The surface of RNA 2',3'-cyclic phosphodiesterase from Bacillaceae covered by the binder consisted mainly of β-strands and neighbouring loops, bearing a mixture of aromatic, aliphatic and charged side chains. The binder was a 122-residue nanobody (VHH). All structures and binding outcomes described here were computed, not measured.

Target sequence: MAMHYFLALSLPNQIKKILNEWKQQQQLSFQSWVHWEDYHITLAFLGSAPPSSLHTIQQELEKAVYKWKPFSLQLQGLRTFGTSERPRVLWVDVKHSKELFTLQREVHTICEEAGVSLETRPYRPHITVARRWKGQGQLYDLQANEIEELYTASFSAEQLVLFETHPTETPKYKENFKISLHSHSS

Starting nanobody: DVQLVESGGGLVQPGGSLRLSCAASGFTDSLEAMGWFRQAPGKEREFIGAIDVRRGKAWYAYSEKGRFTISRDNSKNTLYLQMNSLRPEDTAVYYCAATEDPGPSVYDLEYWGQGTLVTVSS

In silico complex, binder last:
Amino acid sequence: MAMHYFLALSLPNQIKKILNEWKQQQQLSFQSWVHWEDYHITLAFLGSAPPSSLHTIQQELEKAVYKWKPFSLQLQGLRTFGTSERPRVLWVDVKHSKELFTLQREVHTICEEAGVSLETRPYRPHITVARRWKGQGQLYDLQANEIEELYTASFSAEQLVLFETHPTETPKYKENFKISLHSHSS
Amino acid sequence: DVQLVESGGGLVQPGGSLRLSCAASGFTDSLEAMGWFRQAPGKEREFIGAIDVRRGKAWYAYSEKGRFTISRDNSKNTLYLQMNSLRPEDTAVYYCAATEDPGPSVYDLEYWGQGTLVTVSS
């Protein structure tokens, strides 16, 4: 009944494996770690949007995809949300991408026009890797936990996916549909 | 470090109105959003809507279009939920929640109130 949906860029398996290998070396005390198959960059959280809105969104995305091209993203190291000493979210940043912000804005418009009210706070692209610090002390010196690939790995953003959330499963996110970005002139 | 206390719940007739309040205290300077959720008996917790603390703009779950209004009084650190045209299916425990996360998210909000019960019954 209350299935939750979100639109995201999926990551290439190479990037997911880099993040997973980094994760397996960590001794940080977070309550939960994201399963490697679930790594993604969210574009829009749709919540429990009704099937008719999801259908309209899919149709409009399929029309719009001919205007979109694959674009490069580069990882930019570990960051946190929450207080830096007791973070709520550990995530990997990406270098600023005009193409990503443009895509997110266009996806946002499609969802709004299909009747889904979306998040209004400024977009902050990221790849969540862990949630809710549970350590006995405070988390200090986040950079001591980084590897070079978290700053240097680049990839092509090529697929937009609607994910379903299955909170009792591992991996948690299932693809409902996906749309490949195309390289072409308009 | 942030405490949220809801009030204003109670028994109301179908078609009636109710205004819920959520008082925030503690280290509220880092909050990015505050929101309302509800949980009806036997159902999952459901997002109602939220407000951008910095910009004052609210957004709502699809299902709550037009009957509910979220507002915030910055001088009192108080979040409001105005509910109109209430129906029996609005019976639930209503929760205030808040986050320091500046971006869109599918994860748990960090701070939660204890909830206030709203019963819509004739």

Residues were numbered sequentially along each chain, not by an antibody scheme. Each candidate was made by editing the parent, the best nanobody up to that point, and was compared with it. The starting nanobody had no reliably predicted position on the target.

The first candidate modelled was K57→Y in CDR2, and it appeared to impair binding. Neither the lysine nor the tyrosine version could be placed with confidence, so no contact explained the loss. The edit was dropped.

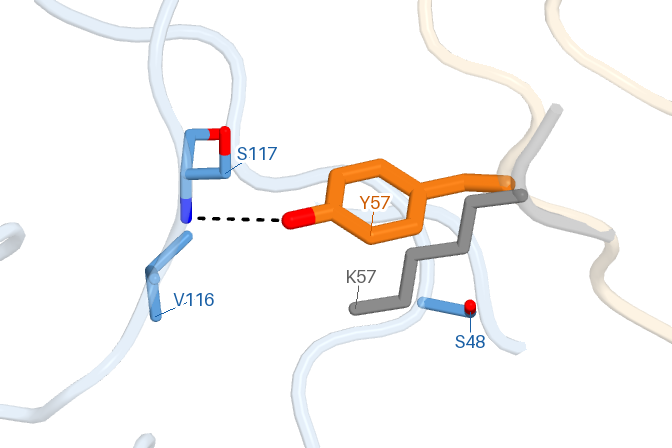
K57→Y near target S48, V116 and S117, with the parent laid onto the candidate's pose (old side chain gray, new one orange, target residues blue). Here and below, any dashes link polar atoms that lie close in one sampled model; a bond that most other predictions lack is treated as absent in the text.

D101→E, P102→V and G103→W in CDR3 left the predicted hold on the target looser than the parent's. They lengthened an acid, removed a rigid proline and replaced a flexible glycine with a large ring. The binding geometry remained unresolved, and the parent was retained.

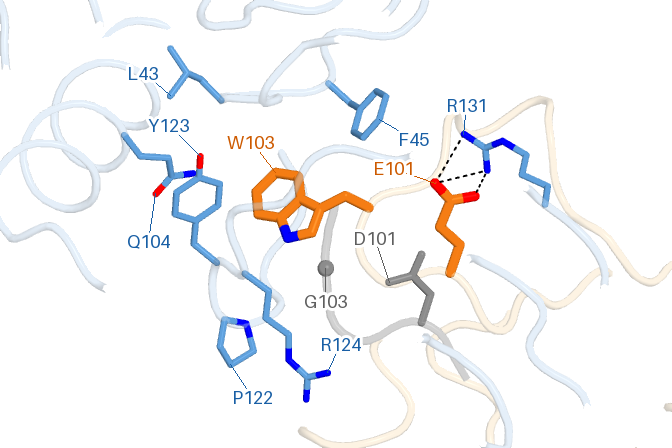
G103→W and D101→E with target residues including F45, R124 and R131.

E32→K in CDR1 and R55→L in CDR2 had, as their computed consequence for complex formation, a loss. One charge was reversed and another removed, but without a dependable pose neither change could be tied to a target residue. Both were discarded.

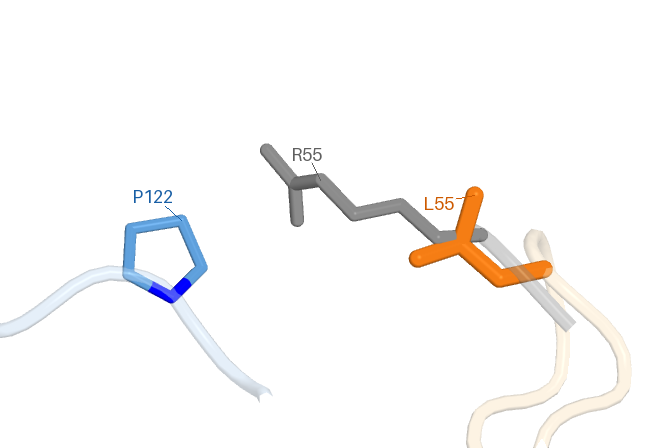
R55→L beside target P122.

Taken alone, P102→Q in CDR3 gave a candidate that, by prediction, may well have bound as tightly as the parent. Exchanging proline for a flexible polar residue left the placement uncertain, and the starting nanobody remained the parent.

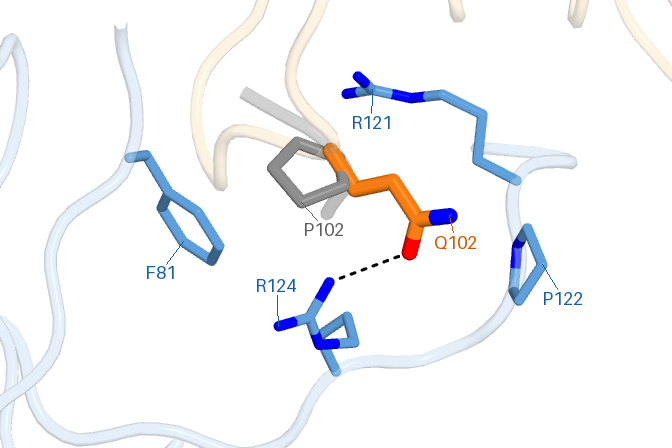
P102→Q with target F81, R121, P122 and R124.

With P104→V in CDR3, the complex was predicted to form far more readily. A defined pose emerged, in which V104 lay against target F81 and R88 and its backbone hydrogen-bonded to target R121. Valine offers a compact nonpolar surface and, unlike proline, has a backbone NH and no ring restraining the main chain. Either packing or loop conformation could therefore have contributed. This candidate became the parent.

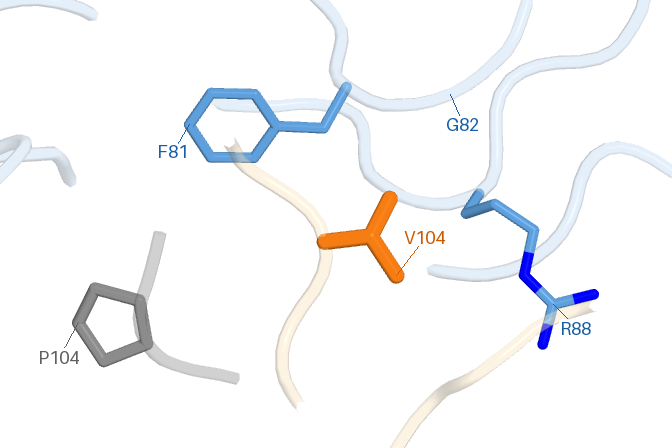
P104→V with target F81, G82 and R88, the parent laid onto the candidate's pose.

A33→M in CDR1 and W59→F in CDR2 likely made the nanobody a far looser binder in the model. M33 reached target E119 as well as R121. However, W59 had stretched along target S117 through T120, whereas the smaller F59 covered only L118 and E119. Backbone hydrogen bonds from binder K57, Y60 and P102 also vanished, suggesting that the larger ring had helped seat the nanobody along this loop, although the edits were not separated. Neither was kept.

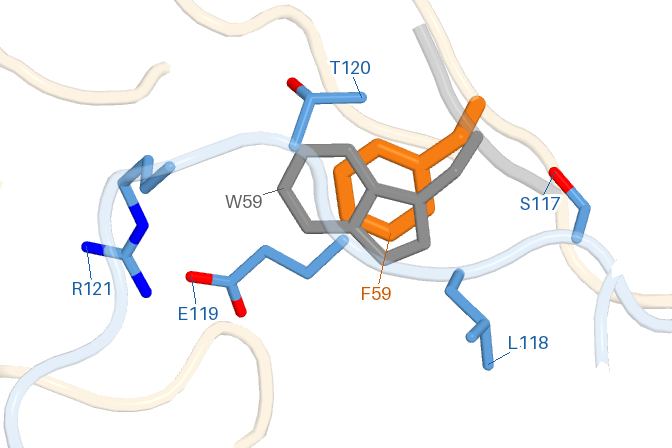
W59→F along target residues S117 through R121.

Modelled together, A33→Q, G103→W and V104→W appeared to impair binding severely. In the parent, A33 had met target R121, G103 had grazed target F81 and R124, and V104 had rested on target F81 and R88. The candidate could no longer be placed reliably and was rejected. Adjacent tryptophans may have been too bulky for the site.

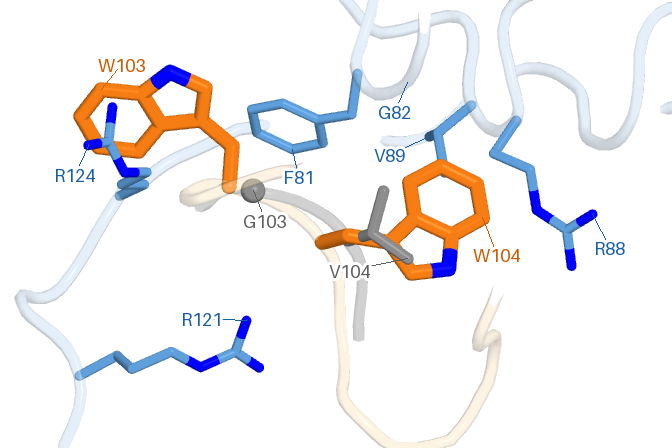
V104→W and G103→W laid onto the parent's pose, near target F81, R88, V89 and R124.

A33→L in CDR1, with G103→L and E110→D in CDR3, left the predicted hold tighter. Where glycine had made only glancing contact, L103 nestled among target F81, V89, W91, R124 and H126, a largely hydrophobic patch suited to leucine. D110 kept the contact with target R88 and added a salt bridge to it, while L33 stayed against target R121. Elsewhere, binder D1 paired with target R86, and binder D101 moved from target F81 and G82 to R88. Filling the patch plausibly helped, but no edit was isolated. All three were carried forward.

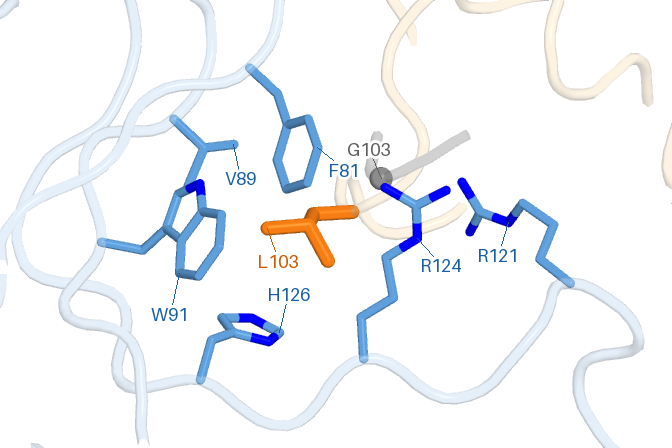
G103→L among target F81, V89, W91, R124 and H126.

For R55→G, L103→G and Y111→N, the computed consequence for complex formation was a loss. G55 gave up the contact with target P122, G103 only brushed target F81 and H126, and N111 came just within reach of target R88. The pose shifted, and binder D108 lost its salt bridge to target R132. The result was consistent with a useful role for L103, without proving it. The parent stood.

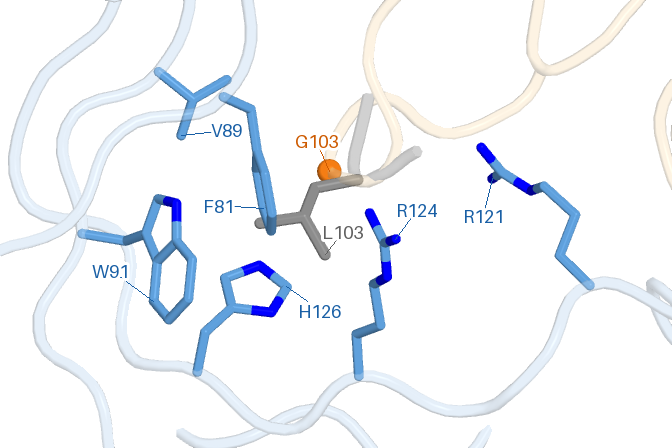
L103→G among target F81, V89, W91, R124 and H126.

The candidate carrying D108→E and L109→M in CDR3 may well have bound far less tightly, according to the prediction. D108 had made a salt bridge with target R132 and a backbone hydrogen bond to target R88; the longer E108 paired with target R131 instead. M109 lost the leucine's marginal contact with target R132. Because charge was conserved, side-chain length or shape probably mattered. Both edits were dropped.

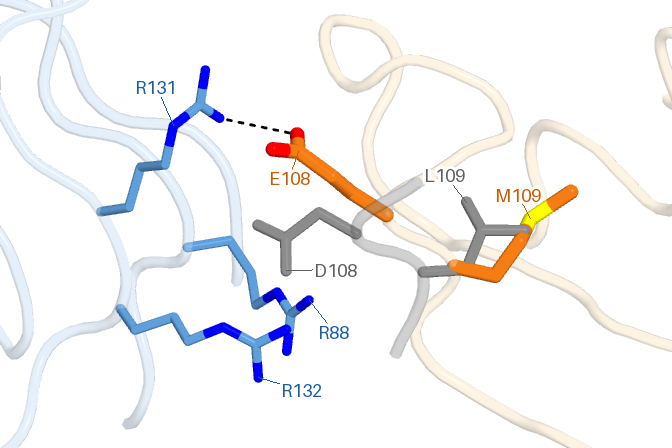
D108→E and L109→M with target R88, R131 and R132.

With D52→Q in CDR2 and Y107→R and Y111→R in CDR3, the complex was expected to form about as readily. Q52 hydrogen-bonded to target T120. Whereas Y107 had leaned on target H4 and F45, R107 lay against target F6 and F45 and hydrogen-bonded to target H40 and T42. The new arginines, however, sat near the like charges of target R131 and R88, and the pose shifted, costing binder K57 its backbone hydrogen bond. Gains and losses may have cancelled, and the parent was unchanged.

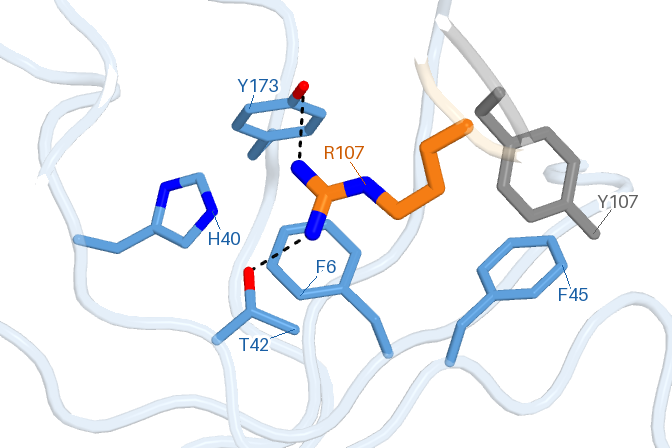
Y107→R with target F6, H40, T42 and F45, the parent laid onto the candidate's pose.

L103→D, V104→T and Y107→F likely made a far looser binder, as modelled. D103 hydrogen-bonded to target H126 but lost the leucine's contacts with target V89, W91 and R124. T104 kept the backbone bond to target R121, and F107 exchanged target F45 for G47. Placing a carboxylate on a hydrophobic patch was one plausible cost. None of the edits was retained.

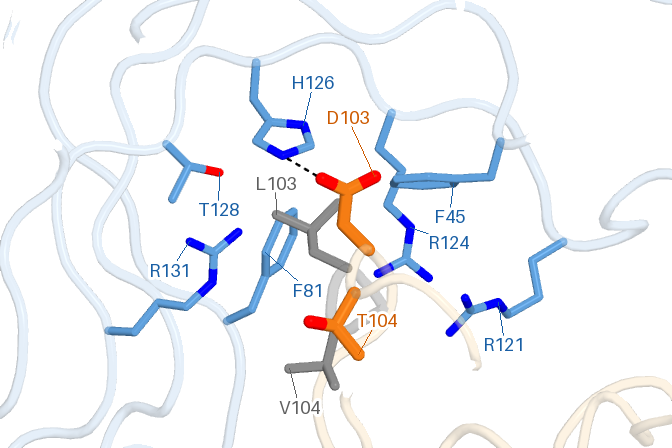
L103→D and V104→T with target residues including F81, R121 and H126.

The pair L103→M and V104→Q, when modelled, appeared to impair binding greatly. M103 preserved most of the leucine's contacts but missed target V89, and Q104 kept the backbone bond to target R121. Further away, CDR2 lost contacts with target S117 and T120. The local changes alone did not readily explain so large a loss, and the parent was kept.

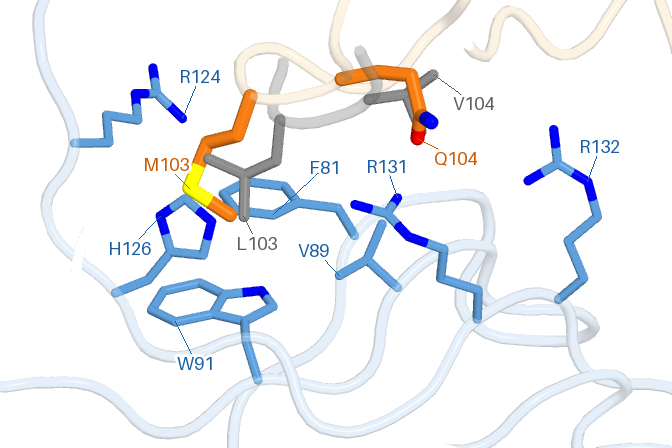
L103→M and V104→Q with target residues including F81, V89, W91 and H126.

E32→D in CDR1 and E100→D in CDR3 left the computed hold tighter than the parent's. E32 had scarcely reached target R121, and E100 had had no stable partner; the aspartates formed salt bridges with target R121 and R88, respectively. The shorter acids may have positioned their charges better, though their shares were not separated. Binder K65 and Y111 gained hydrogen bonds, while binder D1 lost its salt bridge and P102 its backbone bond. This candidate became the parent.

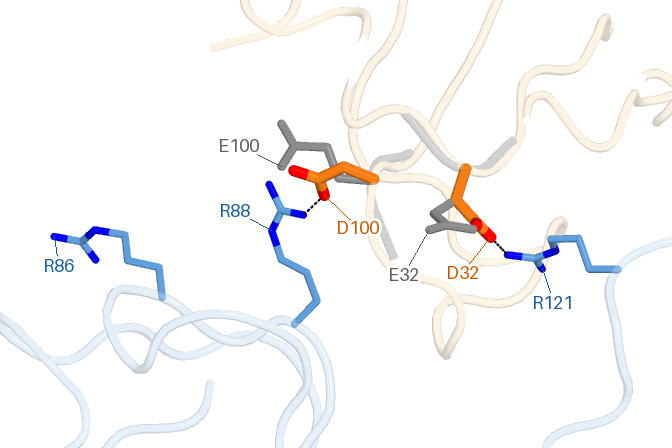
E32→D and E100→D with target R86, R88 and R121.

For T99→D in CDR3, the predicted effect on complex formation was a loss. T99 had only skimmed target R121, whereas D99 formed a salt bridge with target R88. That arginine was already paired with binder D100 and D110, so another acid may have crowded it. Binder Y111 lost its hydrogen bond to it, and binder D108 lost a backbone bond to target R132. The edit was discarded.

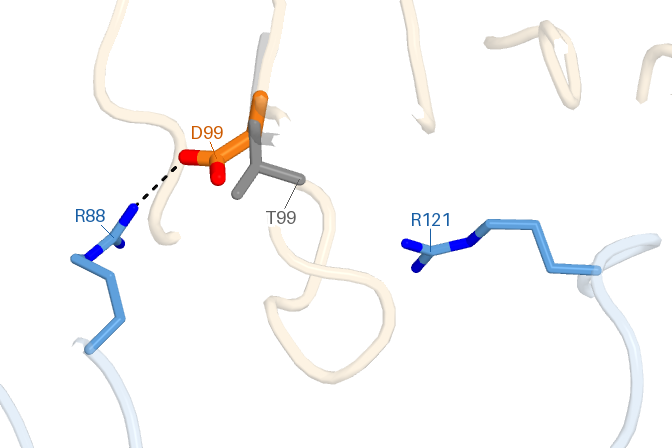
T99→D with target R88 and R121.

Taken alone, V104→A may well have weakened binding, as computed. A104 kept the backbone hydrogen bond to target R121 but no longer reached target R88. This suggested that valine contributed through its side chain, beyond simply replacing proline, and V104 was retained.

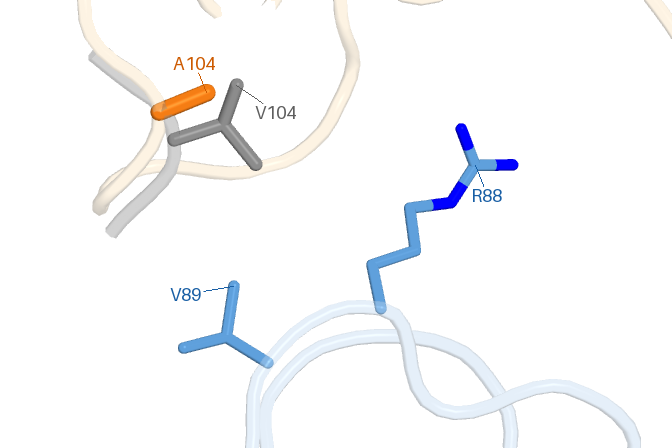
V104→A with target R88 and V89.

The best design overall carried E32→D, A33→L, E100→D, G103→L, P104→V and E110→D. It had a confidently modelled interface and was predicted to bind far better than the starting nanobody.

Final nanobody: DVQLVESGGGLVQPGGSLRLSCAASGFTDSLDLMGWFRQAPGKEREFIGAIDVRRGKAWYAYSEKGRFTISRDNSKNTLYLQMNSLRPEDTAVYYCAATDDPLVSVYDLDYWGQGTLVTVSS

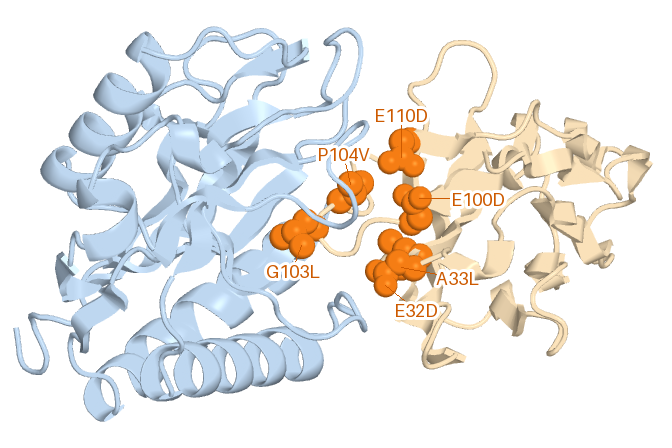
The final complex, with the target pale blue, the nanobody pale orange and side chains that differ from the start as orange spheres.

The predictions favored a CDR3 with medium-sized, branched hydrophobic residues at its centre: leucine at 103 against target V89, W91 and H126, and valine at 104 against target R88. Of these, only the valine was supported by single edits. Around this core they favored aspartates facing the target's arginines, with binder D32 at R121, binder D100 and D110 at R88, and binder D108 at R131 and R132. Aromatic residues extended the interface, binder W59 lying along target S117 through T120 and binder Y107 on target H4 and F45. The predictions disfavored proline or alanine at binder position 104 and an additional acid at 99. Within combined edits, they also disfavored glycine, aspartate, methionine or tryptophan at 103, polar or bulky residues at 104, a smaller ring at 59 and a longer acid at 108.